# Reading an antibody interface with an SH3 domain-containing protein

The target, an SH3 domain-containing protein: MRDGYVARWQDREYDASPDGEQVRIYQPDPGDGFTEVRTGRYVRVVPVAEVDEVAYVRTTCSWKGEPFIVLAEHDGWLRVEYTGGRAPIAESLGLEPFDFGVYQGWAPANEVRDLREQRA

The starting binder, an antibody Fv: VH: QVQLVQSGAEVKKPGSSVKVSCKASGYLFGTTVISWVRQAPGQGLEYLGYINVPFDETNYNEKFKGRVTITADKSTSTAYMELSSLRSEDTAVYYCARGELGKGSIGAPDVWGQGTMVTVSS VL: DVVMTQSPLSLPVTLGQPASISCRSSQSLLDDDGTDLLNWFQQRPGQSPRRLIYKASNRSSGVPDRFSGSGSGTDFTLKISRVEAEDVGVYYCMQNLKSPHTFGQGTKLEIK

Here is the predicted structure of the unmutated complex.
């Protein structure tokens, strides 16, 4: 499950970090022009002009018939945020009022349906 | 260089509306958050809300609910903040500021516009 | 709203001496990842705010290493190890965990 920037460069998609008119792209293995930043993480800086697409990817799902975005996963549980916009429904699901109009909670991964990536 | 350039100062009458623009350059506008913050003369900073530009999603300070509208135009790399039903206490400098997206949160403002003075007087 | 309380509100400092600004939040600023979503801004006279510190202790690019942030949960501190003339201005803490994002009332740093 992904939540972060991605970039398409030279017909491959990388995890990314935009930085002004440049993009940092990441991969797990060594490669030409990549520099190790830690074990299993290599970075290359490329100009935005060379990048075919920069997007943000997040994961959406359905739980108990309601729409959510997935924020994290821990030991078979998903941290989710309600996107249905109806506070009484969020309250009836026992979600935490994280903020005004923002409801979050923990959903068991085996109760979640329709996991998919939303890209923009 | 990353830059946010705001529209010029405005003098408005009570009950009217103001729309402030914020033009971005030097980075990928469509990948960020634009926040709006105001500062009344001699006062501290007050957060109005933000727009998640990629997903066109807004979040507003409830204090201003119904009066503030934040939008973005990816084709012109420009964000807008409109404040309606103006009152004298809305007299302030209005700032736009960029933030990064992150898991479950938005980044704190890292690049600020120059500010737009809005004066509300009869 | 999360209330952010700064202390002191006025901070006269002798050039070359250290300065310390406290910020307390009405609730914990720890997110689920164990990251404190507390930030520090500097506003020089007549200028826009400038971010100094994000996520409690990370300096923004171009910020001198004499600035440091520390703390966790509800209690945070900005330190300036050796105050310089260019440090004059108002300092704000800000939380970005809960909407609306909120600022402290500001600490005015002056050279005495």
């Amino acid at each position: 499950m992904r939540d972060g920037y991605v970039a398409r460069w030279q017909d491959r998609e990388y995890d990314a970090s935009p930085d002004g008119e440049q993009v940092r792209i990441y991969q797990p293995d060594p490669g030409d022009g990549f520099t190790e930043v830690r074990t299993g993480r290599y970075v290359r800086v490329v100009p935005v002009a060379e990048v075919d697409e920069v997007a943000y990817v997040r994961t959406t799902c359905s739980w108990k018939g309601e729409p959510f975005i997935v924020l994290a996963e821990h030991d078979g549980w998903l941290r989710v945020e309600y996107t249905g916009g109806r506070a009484p429904i969020a309250e009836s699901l026992g979600l935490e009022p994280f903020d005004f109009g923002v409801y979050q909670g923990w959903a068991p991964a085996n109760e979640v349906r329709d996991l998919r990536e939303q890209r923009a | 260089q990353v830059q946010l350039v705001q529209s010029g100062a405005e003098v408005k009458k009570p009950g009217s509306s103001v729309k402030v623009s914020c033009k971005a350059s030097g980075y990928l506008f469509g990948t960020t958050v634009i926040s709006w913050v105001r500062q009344a003369p001699g006062q501290g900073l007050e957060y109005l809300g933000y727009i998640n530009v990629p997903f066109d999603e807004t979040n507003y300070n409830e204090k201003f609910k119904g009066r503030v509208t934040i939008t973005a135009d990816k084709s012109t790399s420009t964000a807008y903040m409109e404040l309606s039903s103006l009152r004298s206490e809305d007299t302030a400098v209005y700032y736009c500021a960029r933030g990064e997206l992150g898991k479950g949160s938005i980044g704190a403002p890292d690049v600020w516009g120059q500010g737009t003075m809005v004066t509300v007087s009869s | 709203d999360v209330v952010m309380t700064q202390s002191p509100l006025s901070l006269p400092v002798t050039l070359g001496q250290p300065a310390s600004i406290s910020c307390r939040s009405s609730q914990s600023l720890l997110d689920d990842d164990g990251t404190d979503l507390l930030n520090w801004f500097q506003q020089r006279p007549g200028q826009s705010p400038r971010r100094l510190i994000y996520k409690a202790s990370n300096r923004s690019s171009g910020v001198p290493d004499r600035f440091s942030g520390s703390g966790s949960g509800t209690d945070f501190t900005l330190k300036i190890s050796r105050v310089e003339a260019e440090d004059v201005g108002v300092y704000y803490c800000m939380q970005n965990l809960k909407s609306p994002h909120t600022f402290g009332q500001g600490t005015k740093l002056e050279i005495k």

The site is built mainly from the target's strands, which present Y5, V54, Y56, R58, Q118 and A120. Around them lie V48 in a helix, the loop residues D3 and G20, and the stretch from F98 to F100. In the starting complex, all three heavy-chain CDRs (the antigen-binding loops) meet the target, while the light chain's CDR-L3 lies against F98 and D99.

Binder residues carry the prefix H: for the heavy chain or L: for the light chain, and target residues have no prefix. Numbering runs sequentially along each chain and follows no antibody scheme. All structures and binding effects described here are computed, and none is measured. Each step is compared with the parent sequence, meaning the best design up to that point.

## Side chains of the heavy-chain loops

Step 1, H:Y27→F in CDR-H1, seems to leave predicted affinity intact. Both rings rest against target G20, which suggests that the tyrosine hydroxyl adds little. The model also gains backbone hydrogen bonds from H:G26 to E21 and from H:G102 to Y56, with no evident benefit. The parent sequence keeps its tyrosine.

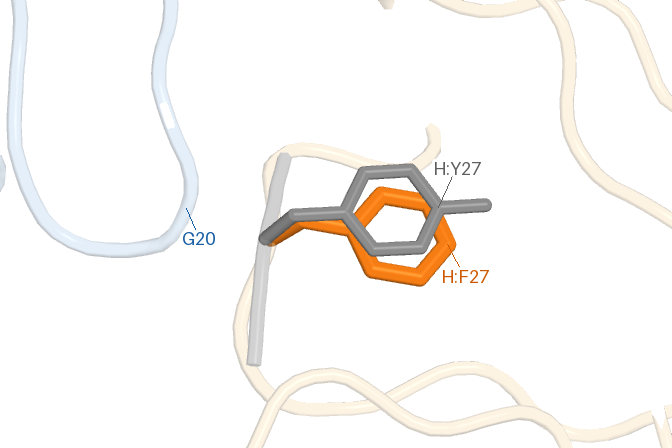
H:Y27→F is shown beside target G20, with the old side chain in gray, the new one in orange and the target in blue. Each close-up shows one of several predicted models, with close polar atoms joined by dashes; the description keeps to bonds found in a majority of the models.

Step 2, H:K103→R in CDR-H3, is classed by the prediction as affinity-neutral. Lysine lies against target D3. Arginine keeps that contact, forms a salt bridge with D3, and reaches L71, touching it and hydrogen-bonding to its backbone. A richer set of contacts need not mean a better design, and the mutation is not carried forward.

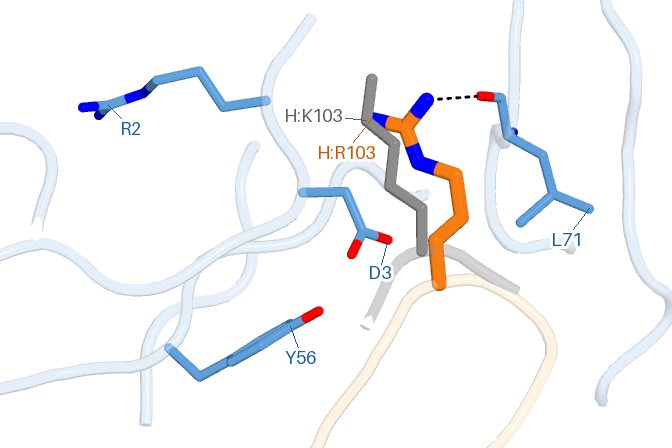
H:K103→R is shown with target R2, D3, Y56 and L71.

In step 3, H:E57→N in CDR-H2 appears severely detrimental to modelled binding. The glutamate forms a salt bridge with target R58, whereas the asparagine variant cannot be placed reliably on the target. Asparagine is shorter and uncharged, so loss of the charge pair is the likely cause. H:E57 stays.

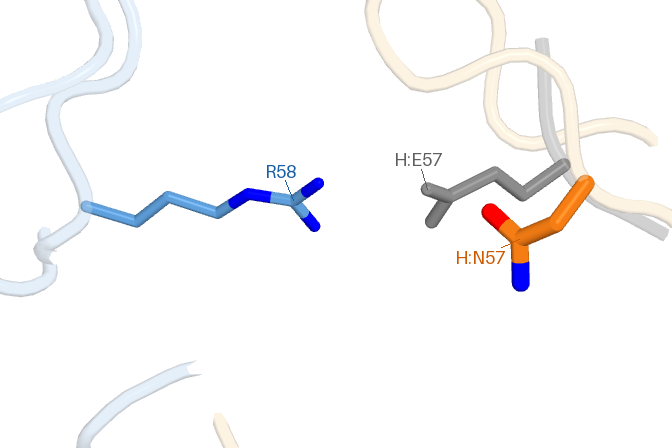
H:E57→N is shown next to target R58.

In terms of predicted binding, H:L28→H in CDR-H1 makes the step 4 variant inferior to the parent sequence. Leucine spans target V48 and V54, but histidine retains only V54. H:Y27 also loses its contact with G20, although H:L101 gains one with Y5. A polar ring probably suits this pair of valines less well than an aliphatic side chain does. The leucine is retained.

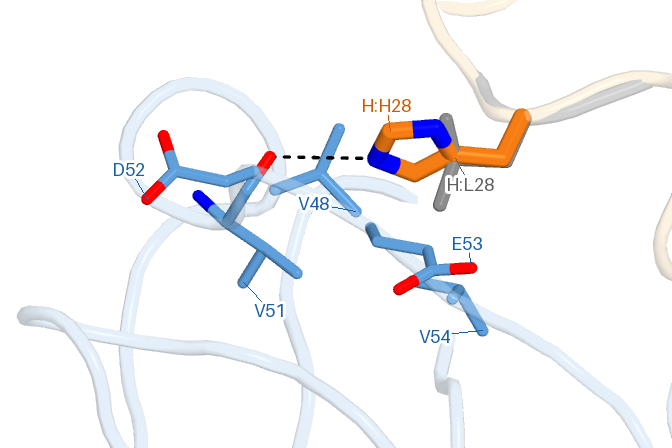
H:L28→H is shown near target V48 and V54, with the old binder laid onto the new pose.

Step 5 combines H:T31→K in CDR-H1 with H:G102→I in CDR-H3, and the pair is expected to benefit binding relative to the parent sequence. Like the threonine before it, H:K31 touches V54 and makes a backbone hydrogen bond to Y5. It gives up packing against Y5, but adds a hydrogen bond to the V54 backbone and a contact with A120. H:G102 only grazes D3 and Y56, whereas H:I102 hydrogen-bonds to Y56 through its backbone.

Nearby, H:E100 and H:L101 settle against Y5, and the H:K103 backbone also bonds to Y56. Lysine's reach may help, and so may replacing a flexible glycine, but this step cannot separate the two effects. Both mutations enter the parent sequence.

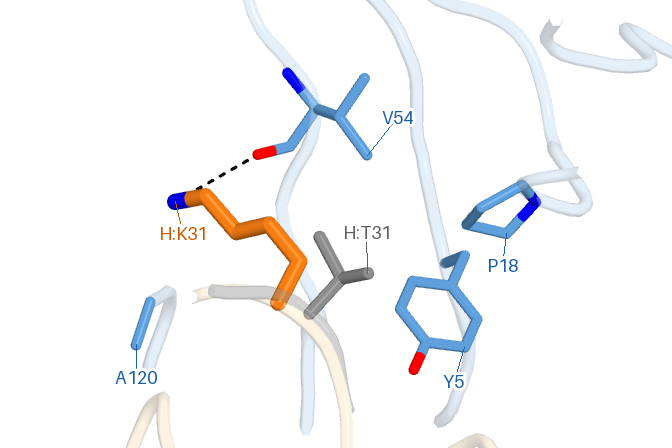
H:T31→K is shown among target Y5, P18, V54 and A120.

Step 6 pairs H:Y27→L with H:K103→N and seems to leave computed affinity where it is. In CDR-H1, the leucine contacts V48 where tyrosine contacts G20. In CDR-H3, asparagine preserves the interactions that lysine now makes with D3, Y56 and L71, and adds a hydrogen bond to D3. Elsewhere, H:V2 meets G20 and E21, H:E100 meets P18, and L:K98 loses its packing against D99. A positive charge at H:103 looks dispensable, though the two mutations could be offsetting each other. Neither is kept.

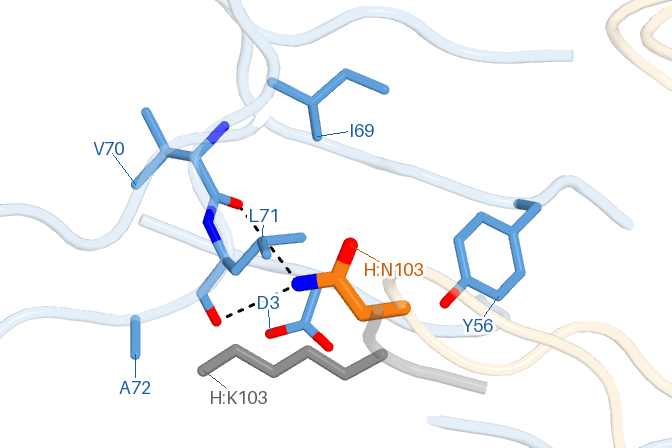
H:K103→N is shown with target D3, Y56 and the stretch from I69 to A72.

## CDR-L1 near L71 and R79

In step 7, L:D32→P appears inconsequential for predicted binding. The aspartate only brushes target L71, A72 and R79, and proline makes no persistent contact. Removing a charge and restricting the backbone presumably cost little because the position is peripheral. The parent sequence is unchanged.

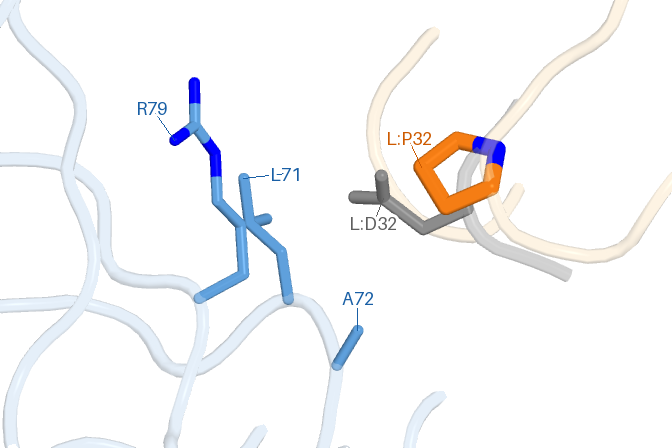
L:D32→P is shown near target L71, A72 and R79.

## CDR-H2 and CDR-H3 around Y56

For binding the target, H:F55→D in step 8 is predicted to make the binder far inferior to the parent sequence. This CDR-H2 phenylalanine nestles against Y56, R58, Q118 and A120. With aspartate, the model finds no dependable arrangement of the complex. An acid might in principle pair with R58, but it apparently cannot stand in for the broad nonpolar face of the ring. The mutation is dropped.

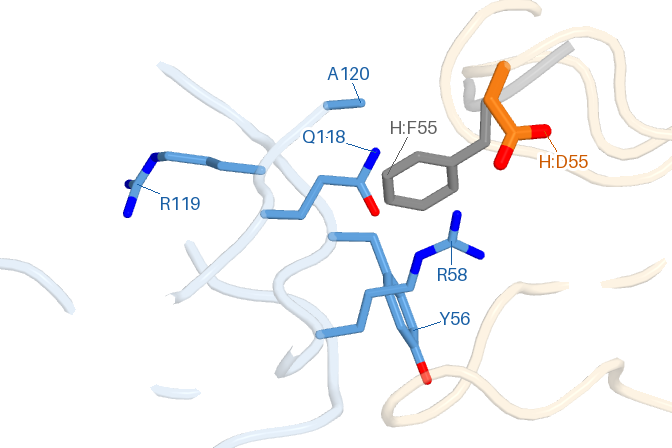
H:F55→D is shown with target Y56, R58, Q118 and A120, with the variant laid onto the earlier design's pose.

Step 9, H:F55→S, is expected to be highly detrimental to binding relative to the parent sequence. Serine removes the same ring, and the binder's placement is again uncertain. Because serine is neutral, charge alone cannot account for both results. The simpler inference is that small polar side chains leave this surface unfilled. H:F55 remains.

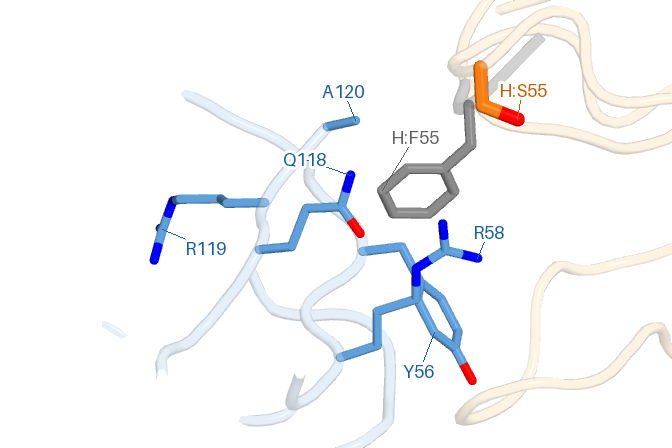
H:F55→S is superimposed on the earlier design's pose, beside target Y56, R58, Q118 and A120.

Step 10, H:I102→M in CDR-H3, seems to preserve modelled affinity. The backbone hydrogen bond to Y56 gives way to glancing contact with D3 and Y56, and H:E100 no longer rests on Y5. Neither lost interaction looks essential. This does not assign the gain in step 5 to H:K31, since methionine, like isoleucine, restricts the backbone more than glycine does. The parent sequence keeps isoleucine.

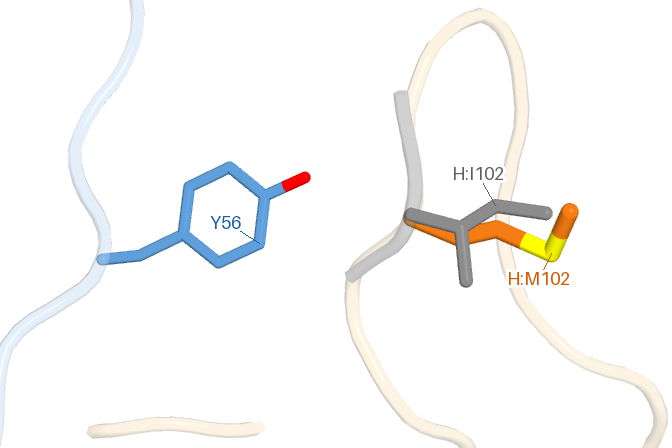
H:I102→M is shown beside target Y56.

## CDR-L3 and CDR-H1

Step 11, L:S99→R in CDR-L3, is classed by the prediction as affinity-enhancing. Serine touches target D99 and bonds to it through the binder's backbone. Arginine keeps both interactions, adds salt bridges to E81 and D99, and lies against V102, while L:L97 gains contact with F98. A long, positively charged side chain plausibly reaches acidic groups that serine cannot pair with. L:R99 joins the parent sequence.

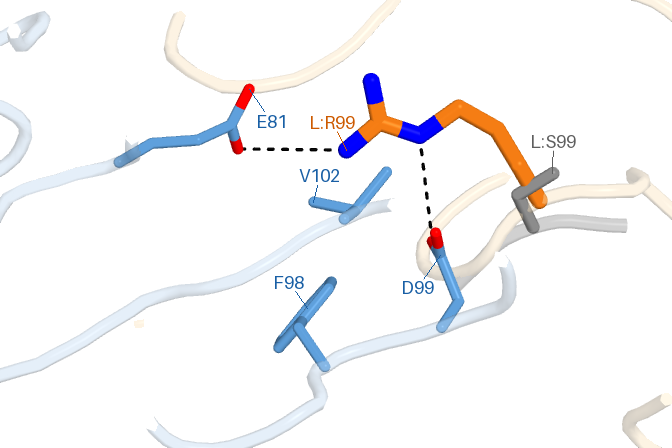
L:S99→R is shown with target E81, F98, D99 and V102.

In step 12, H:T32→P in CDR-H1 appears strongly detrimental to computed binding. Threonine scarcely reaches target Y5, yet the proline variant yields no trustworthy complex, so direct contacts do not explain the result. Proline lacks a backbone NH and may distort the loop that carries H:L28 and H:K31. It is not carried forward.

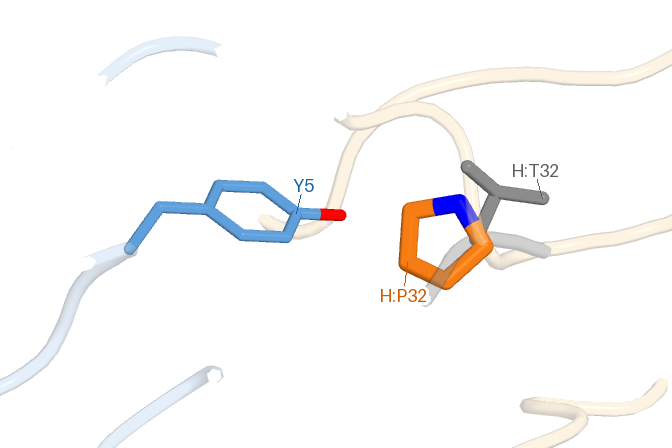
H:T32→P is shown near target Y5, with the variant laid onto the earlier design's pose.

Step 13 makes two CDR-L3 mutations, L:K98→E and L:R99→S, which leave the binder inferior to the parent sequence in predicted binding. L:K98 lies against F98 and D99 and hydrogen-bonds to the F98 backbone, whereas glutamate holds no stable contact. Serine still hydrogen-bonds to D99 but lacks arginine's salt bridges and its contact with V102. L:L97 also loses F98. A more negative loop probably suits this acidic patch poorly, although the share of each mutation is unknown. Both basic residues stay.

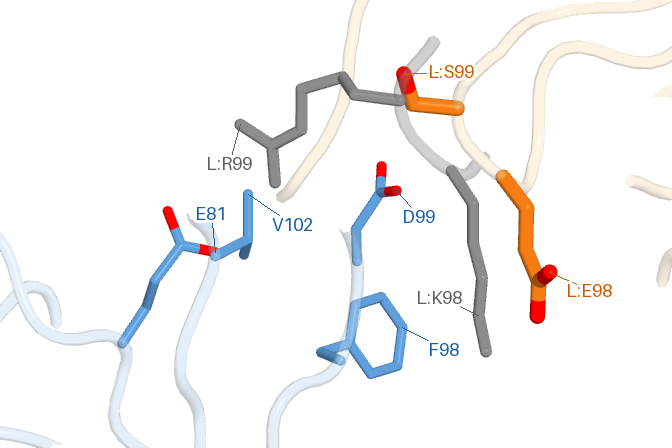
L:K98→E and L:R99→S are shown with target E81, F98, D99 and V102.

Step 14, H:T32→F in CDR-H1, is expected to be beneficial for binding relative to the parent sequence. In place of threonine's marginal contact with Y5, the phenylalanine rests on target P18. Aromatic rings often pack well against proline, and this added nonpolar contact may explain the gain. H:F32 is carried forward.

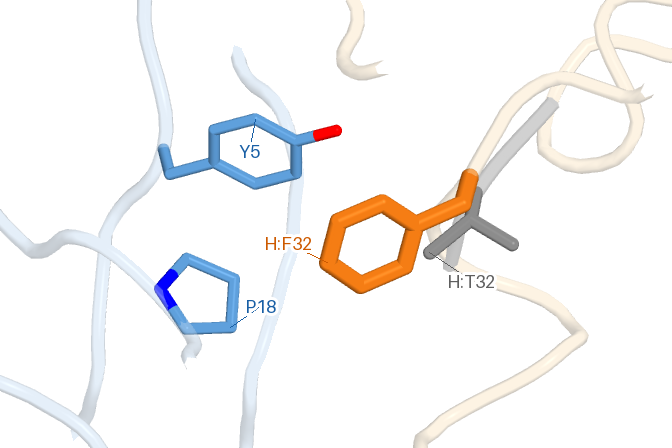
H:T32→F is shown with target Y5 and P18.

## CDR-H2 beside A120

Step 15, H:P54→M, seems to diminish predicted affinity sharply. Proline contacts target A120, while methionine contacts Y5 and Y56 as well, and L:L97 loses its contact with F98. These changes do not readily explain so large a drop. Proline may hold CDR-H2 in a shape that presents H:F55 and H:E57, or methionine may crowd the site. The parent sequence keeps proline.

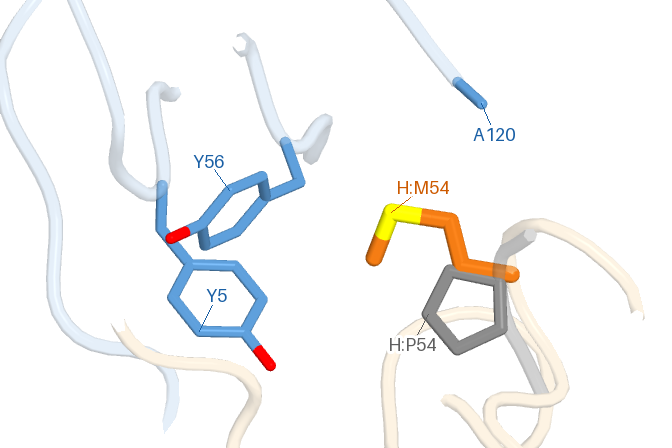
H:P54→M is shown with target Y5, Y56 and A120.

## The interface as a whole

The best design of the series carries H:T31→K, H:T32→F, H:G102→I and L:S99→R. It is predicted to bind far better than the start, and its interface is modelled with confidence.

Its sequence: VH: QVQLVQSGAEVKKPGSSVKVSCKASGYLFGKFVISWVRQAPGQGLEYLGYINVPFDETNYNEKFKGRVTITADKSTSTAYMELSSLRSEDTAVYYCARGELIKGSIGAPDVWGQGTMVTVSS VL: DVVMTQSPLSLPVTLGQPASISCRSSQSLLDDDGTDLLNWFQQRPGQSPRRLIYKASNRSSGVPDRFSGSGSGTDFTLKISRVEAEDVGVYYCMQNLKRPHTFGQGTKLEIK

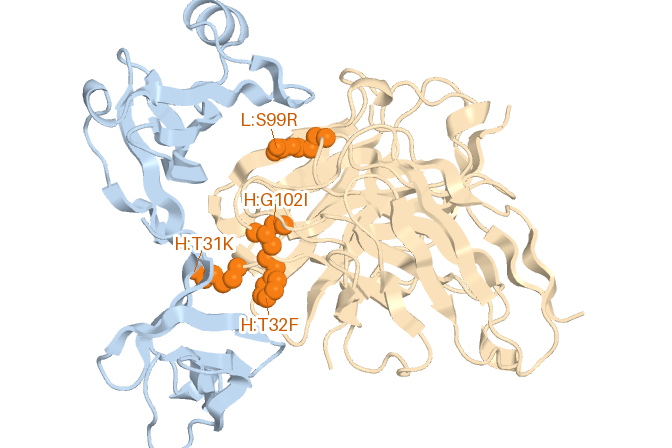
The whole final complex is shown with the target in pale blue, the binder in pale orange and the side chains that differ from the start as orange spheres.

Against the target's strands, the predictions favor a CDR-H2 with proline at H:54, an aromatic ring at H:55 against Y56 and its neighbors, and glutamate at H:57 to pair with R58. In CDR-H1 they favor an aliphatic side chain at H:28 for V48 and V54, and an aromatic one at H:32 for P18. Lysine at H:31 and isoleucine at H:102 are favored as a pair, with methionine an equal alternative at H:102. In CDR-L3, the preference is for long basic side chains facing F98 and D99, most clearly arginine at L:99, whose salt bridge to D99 persists in the final model while the one to E81 does not.

H:27, H:103 and L:32 tolerate the substitutions tried. The predictions argue against small polar residues at H:55, asparagine at H:57, histidine at H:28, methionine at H:54, proline at H:32 and a more acidic CDR-L3. They favor side chains that match the local chemistry of the target, and extra contacts alone do not reliably improve predicted binding.